# Antibody Fv variants against a Sphingomonadales STAS domain-containing protein

Target, a STAS domain-containing protein from Sphingomonadales: MANLDLSPSPISEPEVEDRSLQLPVHGSTVTAEDLRVRMVLACDFDGALHIDASRVETVGQAVLQLLVAARAEAREAGHDFEIVNPSAAFVERVQACGLAEAVGLSEEEFPS

Starting Fv, numbered sequentially along each chain: VH: QVQLQESGPGLVKPSQTLSLTCSFSGFSLSTSGSEVGWIRQPSGKGLEWLAYIYYSGYTGYNPSLKSRLTISKDTSKNQVSLKITSVTAADTAVYFCARRIRGGLHYWGQGTLVTVSS VL: DIQMTQSTSSLSASVGDRVTITCRASQRIFNNLAWYQQKPGKAVKLLIYYASKLQSGVPSRFSGSGSGTDYTLTISSLQQEDFATYFCQQRSYTSRTFGQGTKLEIK

Backbone model:
Amino acid sequence: MANLDLSPSPISEPEVEDRSLQLPVHGSTVTAEDLRVRMVLACDFDGALHIDASRVETVGQAVLQLLVAARAEAREAGHDFEIVNPSAAFVERVQACGLAEAVGLSEEEFPS
Amino acid sequence: QVQLQESGPGLVKPSQTLSLTCSFSGFSLSTSGSEVGWIRQPSGKGLEWLAYIYYSGYTGYNPSLKSRLTISKDTSKNQVSLKITSVTAADTAVYFCARRIRGGLHYWGQGTLVTVSS
Amino acid sequence: DIQMTQSTSSLSASVGDRVTITCRASQRIFNNLAWYQQKPGKAVKLLIYYASKLQSGVPSRFSGSGSGTDYTLTISSLQQEDFATYFCQQRSYTSRTFGQGTKLEIK
């Protein structure tokens, strides 16, 4: 037994291992409810939550406020929350709404 | 001034484990959004991404090589390491580390040549 | 996994020419596309990120365009120092795939 991570790799290893959730191309009120459910399921393993925003073309307030709430909850619990691979459209929308800090986007993600 | 520098063994025998270290300055992997990746280039060929790691420990691996790759970080030393197990001649390449900012790899090391030969 | 294809492996041109280099993704990549320049013995240099954003310090003769699966790098008036190999790279999901490269040579 060469490593202490004895977790078997039973199913969807990449999905379980990385715990990232893919934001939809168009984030609307309807897709926010689905995202909320997926985030709850992802947190079942007590770990970091990574939100992949690479496919985002549009994102509305329902999804943004969900991300704000999820980040705040993670920080209170001492867990990592990170937006990974943000698209240009996601960054621009977050910046336009003044939510960069609230969703945890690094200042490096904005043009200097 | 962001700088990255790769170090490695130069020569590795087939079937052994290749260990590479990226030492960097001018930024820290303790900062949200910081990402470092590994890329390689066999002589006369194109660039091939290998792996990346975020400050949070989130990692990604090239799926064609995933079973042989391990990326890790030592934030206190400003280092990122890559291990490649069971090397063959196909792993002979120049190995680069690079820092991602926004949508691109803004800073690259100069690269280190690793030759896999008996 | 997302494949990136640069259909032209080598391209000959003269100083002053307008040059375009193309890159095609096997699926939609949402403008998460970068262009890099590599010269022999030199560090790789970022030119364009997010498909069309010019990196600081890169001459304005370089531009990027495209969407969906098809992307282009344009050099509006080729200079002597622009003879190099150019790579595209996509960055979506957990993948960071490069194109095969296009070598730009003196005609």
């Amino acid at each position: 037994m060469a490593n202490l991570d004895l977790s078997p790799s039973p199913i969807s290893e990449p999905e379980v291992e990385d715990r990232s959730l893919q934001l939809p191309v168009h984030g609307s009120t309807v897709t926010a409810e689905d995202l909320r459910v997926r985030m709850v399921l992802a947190c079942d393993f007590d770990g970091a939550l990574h939100i992949d925003a690479s496919r985002v073309e549009t994102v509305g307030q329902a999804v943004l406020q969900l991300l704000v709430a999820a980040r705040a909850e993670a920080r209170e619990a001492g867990h990592d929350f990170e937006i990974v691979n943000p698209s240009a459209a996601f960054v621009e929308r977050v910046q336009a709404c003044g939510l960069a800090e609230a969703v945890g986007l690094s200042e490096e993600e904005f043009p200097s | 001034q962001v700088q990255l520098q790769e170090s490695g063994p130069g020569l590795v025998k087939p079937s052994q484990t290749l260990s590479l270290t990226c030492s960097f300055s001018g930024f820290s992997l303790s900062t949200s959004g910081s990402e470092v990746g590994w890329i390689r280039q066999p002589s006369g060929k194109g660039l091939e991404w290998l792996a990346y790691i975020y400050y949070s420990g989130y990692t990604g691996y090239n799926p064609s090589l995933k079973s042989r790759l391990t990326i890790s970080k030592d934030t206190s030393k400003n280092q990122v390491s890559l291990k490649i197990t069971s090397v063959t001649a196909a792993d002979t390449a120049v190995y680069f580390c690079a820092r991602r900012i926004r949508g691109g790899l803004h800073y690259w090391g100069q690269g280190t040549l690793v030759t896999v030969s008996s | 996994d997302i494949q990136m294809t640069q259909s032209t492996s080598s391209l000959s041109a003269s100083v002053g020419d307008r040059v375009t280099i193309t890159c095609r993704a096997s699926q939609r990549i949402f403008n998460n596309l970068a262009w890099y320049q590599q010269k022999p013995g030199k560090a790789v240099k970022l030119l364009i990120y997010y498909a069309s954003k010019l990196q600081s310090g890169v001459p304005s003769r370089f531009s990027g365009s495209g969407s969906g699966t098809d992307y282009t790098l344009t050099i509006s008036s080729l200079q002597q120092e622009d003879f190099a190999t150019y790579f595209c790279q996509q960055r979506s999901y957990t993948s960071r795939t490069f194109g095969q490269g296009t070598k730009l040579e003196i005609k």

All structures and binding effects described here are computed, not measured.

## 1. Light Tyr93→Arg

Light Tyr93 in CDR-L3 lies against target Gln22 and Arg55, hydrogen-bonding to the latter and, through its backbone, to target Asn85. Predicted affinity falls with arginine, and the starting design remains the parent. The mutant cannot be placed reliably, but a positive charge replacing a ring beside target Arg55 is plausibly unfavorable.

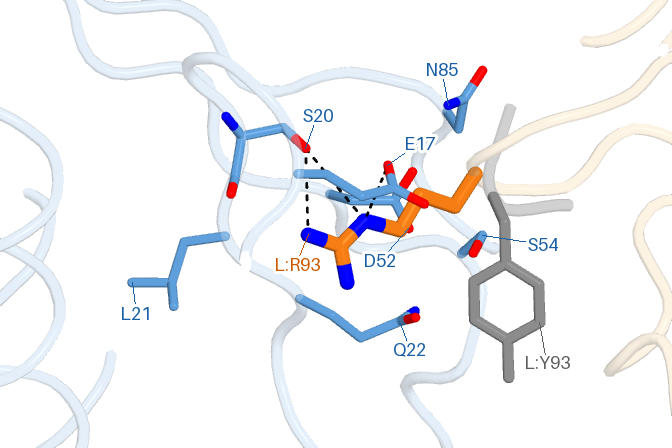
Light Tyr93→Arg near target Gln22, Asp52 and Asn85, with the old side chain gray, the new one orange and target residues blue. Only one of the repeated predictions is pictured each time, with dashes for its possible hydrogen bonds; the discussion ignores those that don't recur across predictions.

## 2. Heavy Arg100→Tyr

Heavy Arg100 in CDR-H3 forms a salt bridge with target Glu109. The edit is predicted to be strongly deleterious and is discarded. No dependable binding geometry emerges, and the likely cause is that neutral tyrosine cannot replace the charge pair.

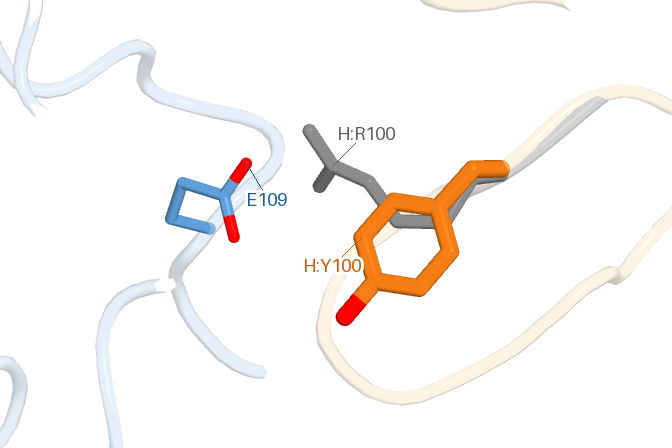
Heavy Arg100→Tyr, overlaid on the parent's pose, beside target Glu109.

## 3. Heavy Ser34→Asp

Heavy Ser34 in CDR-H1 only grazes target Glu108. The mutant underperforms badly in silico, so serine stays. Although the new contacts are uncertain, aspartate probably brings a repelling negative charge close to that glutamate.

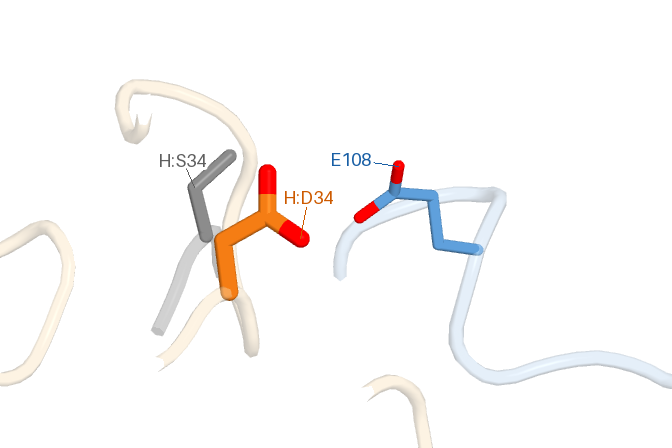
Heavy Ser34→Asp, overlaid on the parent's pose, beside target Glu108.

## 4. Light Arg28→Phe

In CDR-L1, light Arg28 makes a salt bridge to target Glu57. Predicted affinity falls sharply with phenylalanine, and the parent is kept. The mutant's placement is unresolved, but a nonpolar ring presumably offers the carboxylate little in exchange for its lost partner.

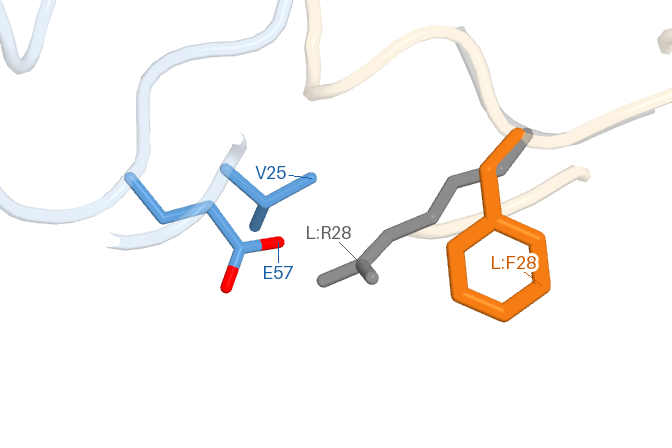
Light Arg28→Phe, overlaid on the parent's pose, with target Val25 and Glu57.

## 5. Heavy Tyr58→Val

Heavy Tyr58 in CDR-H2 spans target Asp18, Ser20, His50 and Val84. Valine is predicted to be highly deleterious and is not adopted. The modelled complex is too uncertain to interpret, though a short, branched side chain seems unlikely to cover so broad a patch.

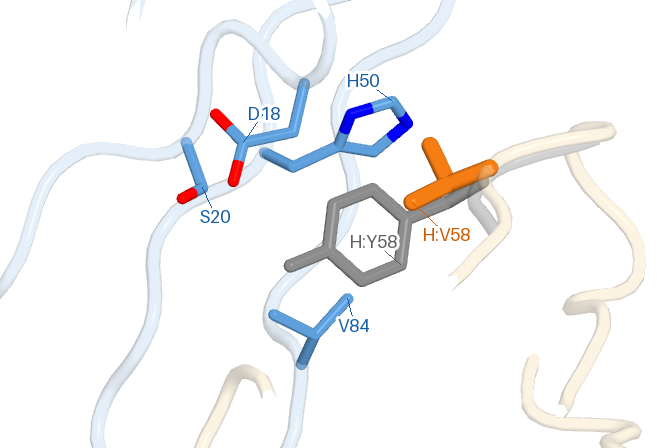
Heavy Tyr58→Val, overlaid on the parent's pose, with target Asp18, Ser20, His50 and Val84.

## 6. Heavy Tyr55→Ser

Heavy Tyr55, also in CDR-H2, rests against target Glu82. The mutant outperforms the parent in silico by a wide margin and becomes the new parent.

Serine hydrogen-bonds to target Glu82, and neighboring heavy Ser56 now nestles against the same residue. Hydrogen bonds also appear from heavy Tyr58 to target Asp18 and from the light Arg91 backbone to target Asn85, while light Arg96 releases target Asn85 and light Tyr93 leaves target Gln22. A small hydroxyl side chain probably suits the carboxylate better than a bulky ring and lets the loop settle closer.

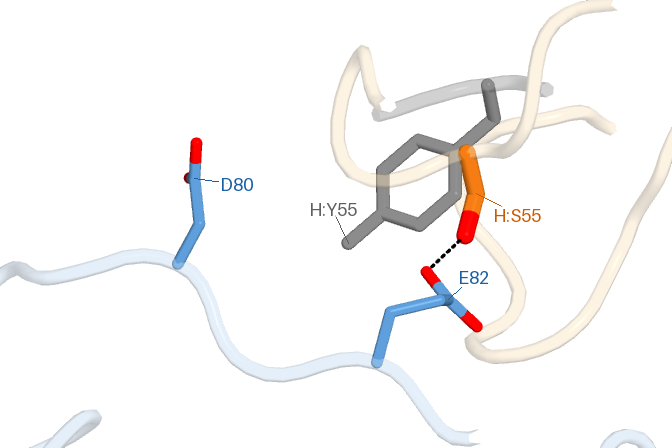
Heavy Tyr55→Ser with target Asp80 and Glu82.

## 7. Light Phe30→Tyr

Light Phe30 in CDR-L1 contacts target Val25 and Arg55. The edit is predicted to be neutral and is not carried forward. Tyrosine keeps only the target Arg55 contact, while light Ser92 and Thr94 lose their links to target Ser54 and Asp18, respectively. A ring against target Arg55 may be what counts, though the contacts do not explain why the losses cost so little.

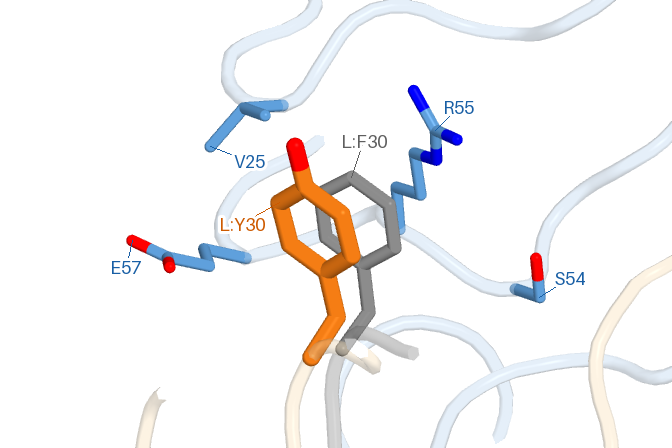
Light Phe30→Tyr with target Val25, Ser54, Arg55 and Glu57.

## 8. Light Asn32→Tyr

Light Asn32 in CDR-L1 touches target Ser54 and hydrogen-bonds to its backbone. Predicted affinity falls steeply, leaving the parent in place. Tyrosine lies across target Ser54, Asn85 and Pro86 without making that bond. Light Arg96 regains target Asn85, but the salt bridge from light Lys53 to target Glu92 disappears, as do heavy-chain hydrogen bonds to target Asp18 and Glu109. The added bulk probably pushes polar partners out of alignment.

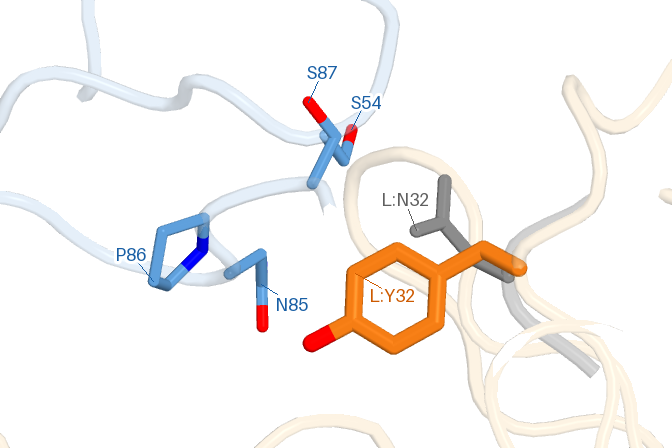
Light Asn32→Tyr with target Ser54, Asn85, Pro86 and Ser87.

## 9. Light Tyr50→His

Light Tyr50 in CDR-L2 hydrogen-bonds to the backbone of target Pro86 and covers target Ser87 and Ala88. Predicted affinity is essentially unchanged, and the parent retains tyrosine. Histidine contacts target Ala88 and Val91 and hydrogen-bonds to target Glu92. These interactions of the new ring may offset the loss of the old bond and of contacts elsewhere with target Asp18, Ser54 and Glu109.

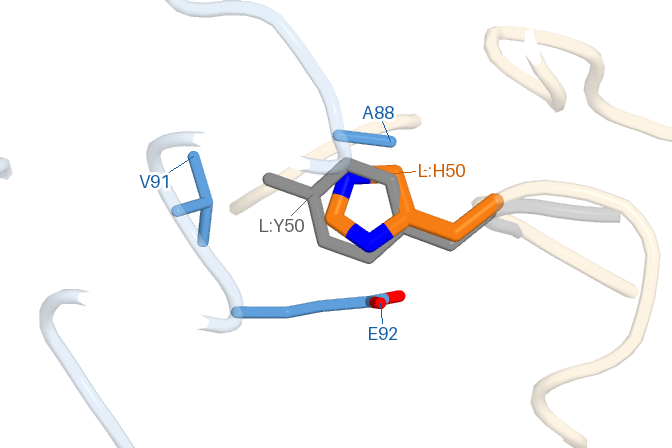
Light Tyr50→His, with the parent overlaid on the mutant's pose, near target Ala88, Val91 and Glu92.

## 10. Light Tyr50→Asn

An amide replaces the light Tyr50 ring that lies along target Pro86 to Ala88. This mutant underperforms in silico and is set aside. Asparagine reaches only target Ala88, hydrogen bonds to target Asp18 and Ser54 are lost, and target Asn85 changes light-chain partners. Polarity without a ring's reach appears insufficient here.

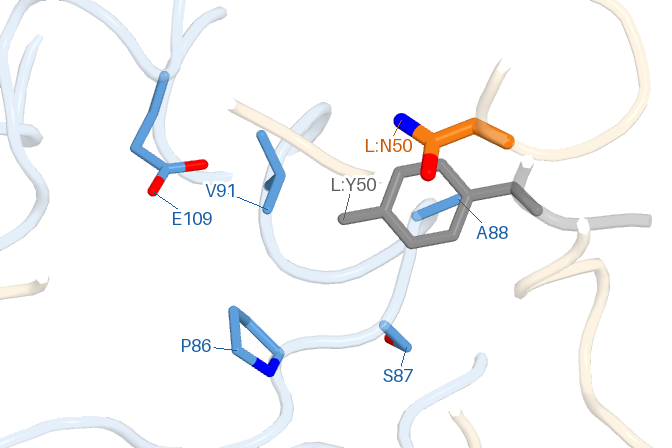
Light Tyr50→Asn with target Pro86, Ser87, Ala88 and Val91.

## 11. Light Thr94→Asp

Light Thr94 in CDR-L3 sits against target Asp18. Aspartate is predicted to be severely deleterious, so the parent stands. No trustworthy structure is obtained, but repulsion between adjacent carboxylates is a likely explanation.

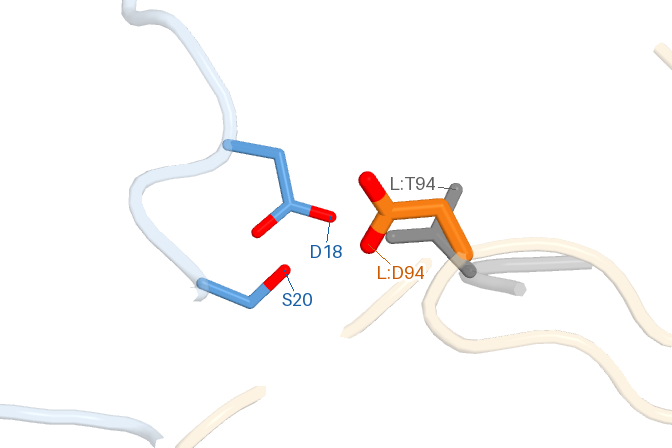
Light Thr94→Asp, overlaid on the parent's pose, with target Asp18 and Ser20.

## 12. Heavy Gly33→Tyr

Heavy Gly33 in CDR-H1 hydrogen-bonds through its backbone to target Glu82. With tyrosine, predicted affinity falls far below the parent's, and glycine is kept. The binding mode becomes uncertain. A large ring may not fit, or the loop may need a backbone conformation that glycine adopts most easily.

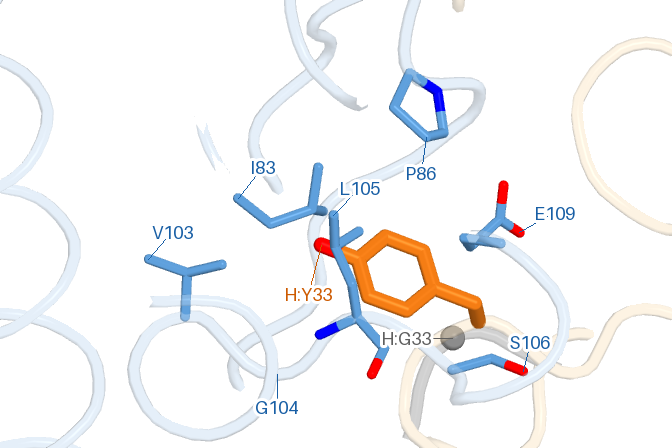
Heavy Gly33→Tyr, overlaid on the parent's pose, near target Ile83, Gly104, Leu105 and Ser106.

## 13. Light Tyr50→Leu

Leucine takes the place of light Tyr50, which bonds to the target Pro86 backbone and touches target Ser87 and Ala88. The edit is predicted to be deleterious and is dropped. Leucine retains only target Ala88. Elsewhere, heavy Tyr58 loses its bond to target Asp18, and light Phe30 leaves target Val25. Hydrophobic bulk apparently cannot stand in for a flat ring able to hydrogen-bond.

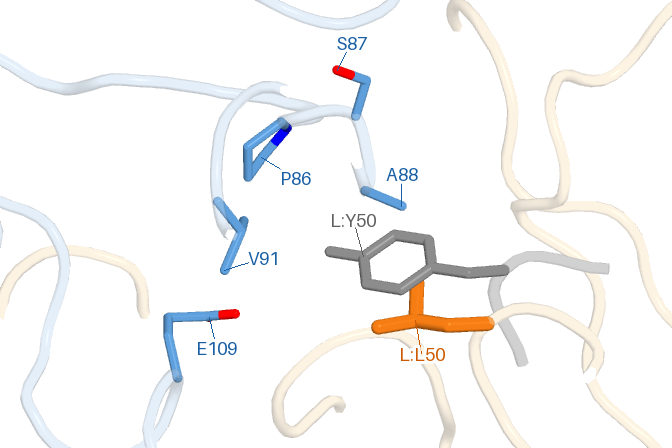
Light Tyr50→Leu with target Pro86, Ser87, Ala88 and Val91.

## 14. Heavy Arg102→Phe

Heavy Arg102 in CDR-H3 hydrogen-bonds to the backbone of target Glu108 and lies against target Glu109, bonding to it through its own backbone. In silico the mutant underperforms, and the parent is unchanged. Phenylalanine instead meets target Val91, and the Fv shifts, adding light-chain contacts with target Ser87, Ala88 and Val91 while losing others with target Asp18, Val25 and Asn85. The new contacts probably fail to repay the lost polar hold on the acidic segment.

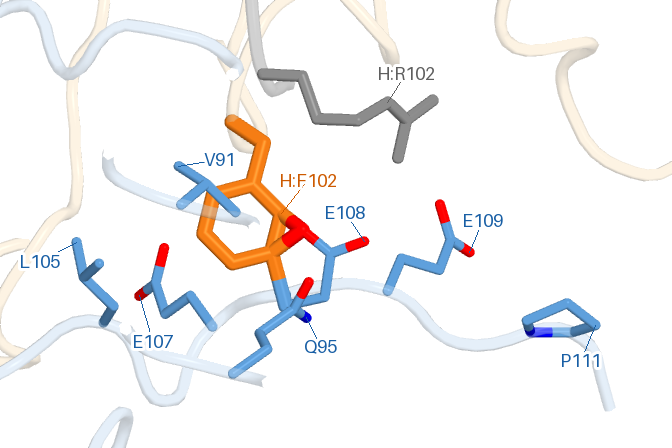
Heavy Arg102→Phe with target Val91, Glu108 and Glu109.

## 15. Light Tyr50→Val

This edit puts a small, branched side chain where light Tyr50 meets target Pro86 to Ala88. Predicted affinity falls, so tyrosine remains. Valine touches only target Ala88. Light Asn32 and Arg96 gain hydrogen bonds, but light Phe30 leaves target Val25 and Arg55, and heavy Tyr58 loses its bond to target Asp18. With histidine tolerated and asparagine, leucine and valine all costly, the position seems to prefer a polar aromatic ring.

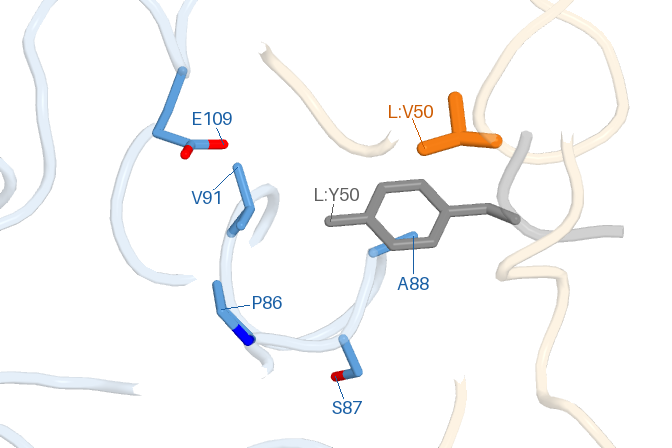
Light Tyr50→Val with target Pro86, Ser87, Ala88 and Val91.

## 16. Light Lys53→Arg

Light Lys53 in CDR-L2 forms a salt bridge with target Glu92. Arginine is predicted to be beneficial, and this mutant becomes the parent. The salt bridge persists, and new hydrogen bonds join heavy Tyr58 to target Ser20 and the light Ser92 backbone to target Arg55. Arginine's longer reach and broader charged group may hold the glutamate while allowing a better fit elsewhere.

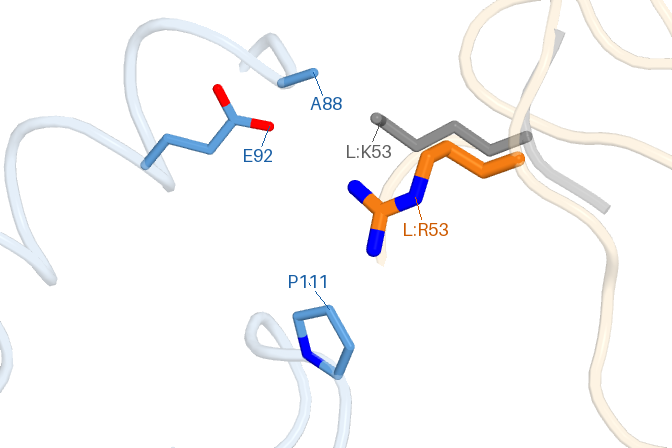
Light Lys53→Arg with target Ala88, Glu92 and Pro111.

## Best design and target preferences

The best design carries heavy Tyr55→Ser + light Lys53→Arg. It far outperforms the starting Fv in silico, and its interface is modelled with confidence.

Final sequence: VH: QVQLQESGPGLVKPSQTLSLTCSFSGFSLSTSGSEVGWIRQPSGKGLEWLAYIYSSGYTGYNPSLKSRLTISKDTSKNQVSLKITSVTAADTAVYFCARRIRGGLHYWGQGTLVTVSS VL: DIQMTQSTSSLSASVGDRVTITCRASQRIFNNLAWYQQKPGKAVKLLIYYASRLQSGVPSRFSGSGSGTDYTLTISSLQQEDFATYFCQQRSYTSRTFGQGTKLEIK

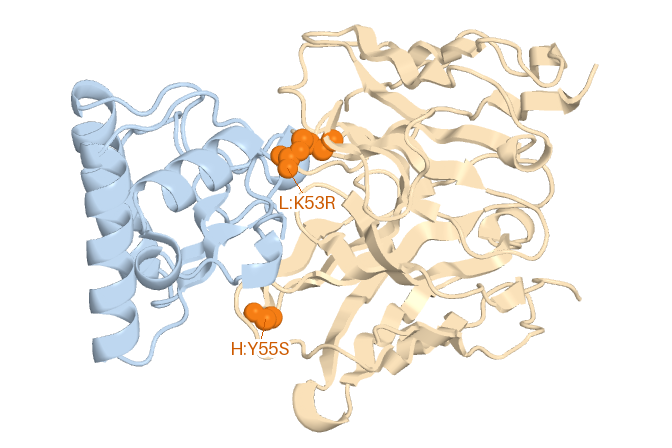
The final complex, with the target pale blue, the Fv pale orange, and heavy Ser55 and light Arg53 as orange spheres.

The predictions favor a binder that meets this acidic surface with arginines. Heavy Arg99 and Arg100 pair with target Glu108 and Glu109, supported by hydrogen bonds from heavy Arg102, while light Arg28 and Arg53 pair with target Glu57 and Glu92. Around target Glu82, they favor small residues that hydrogen-bond through backbone or hydroxyl: heavy Gly33, Ser55 and Ser56.

Aromatic rings are favored where there is surface to cover. Heavy Tyr58 and the unvaried heavy Tyr54 lie on target Val84, and light Tyr93 and Phe30 on target Arg55, with tyrosine tolerated at light position 30. Light position 50 does best with tyrosine or histidine beside target Ala88.

The predictions disfavor trading the interface arginines for aromatics, replacing the ring at heavy position 58 or light positions 50 and 93 with a nonaromatic side chain, and placing bulky rings at heavy positions 33 and 55 or light position 32. They also argue strongly against aspartate next to a target carboxylate, as at heavy position 34 and light position 94, even where the original contact is slight.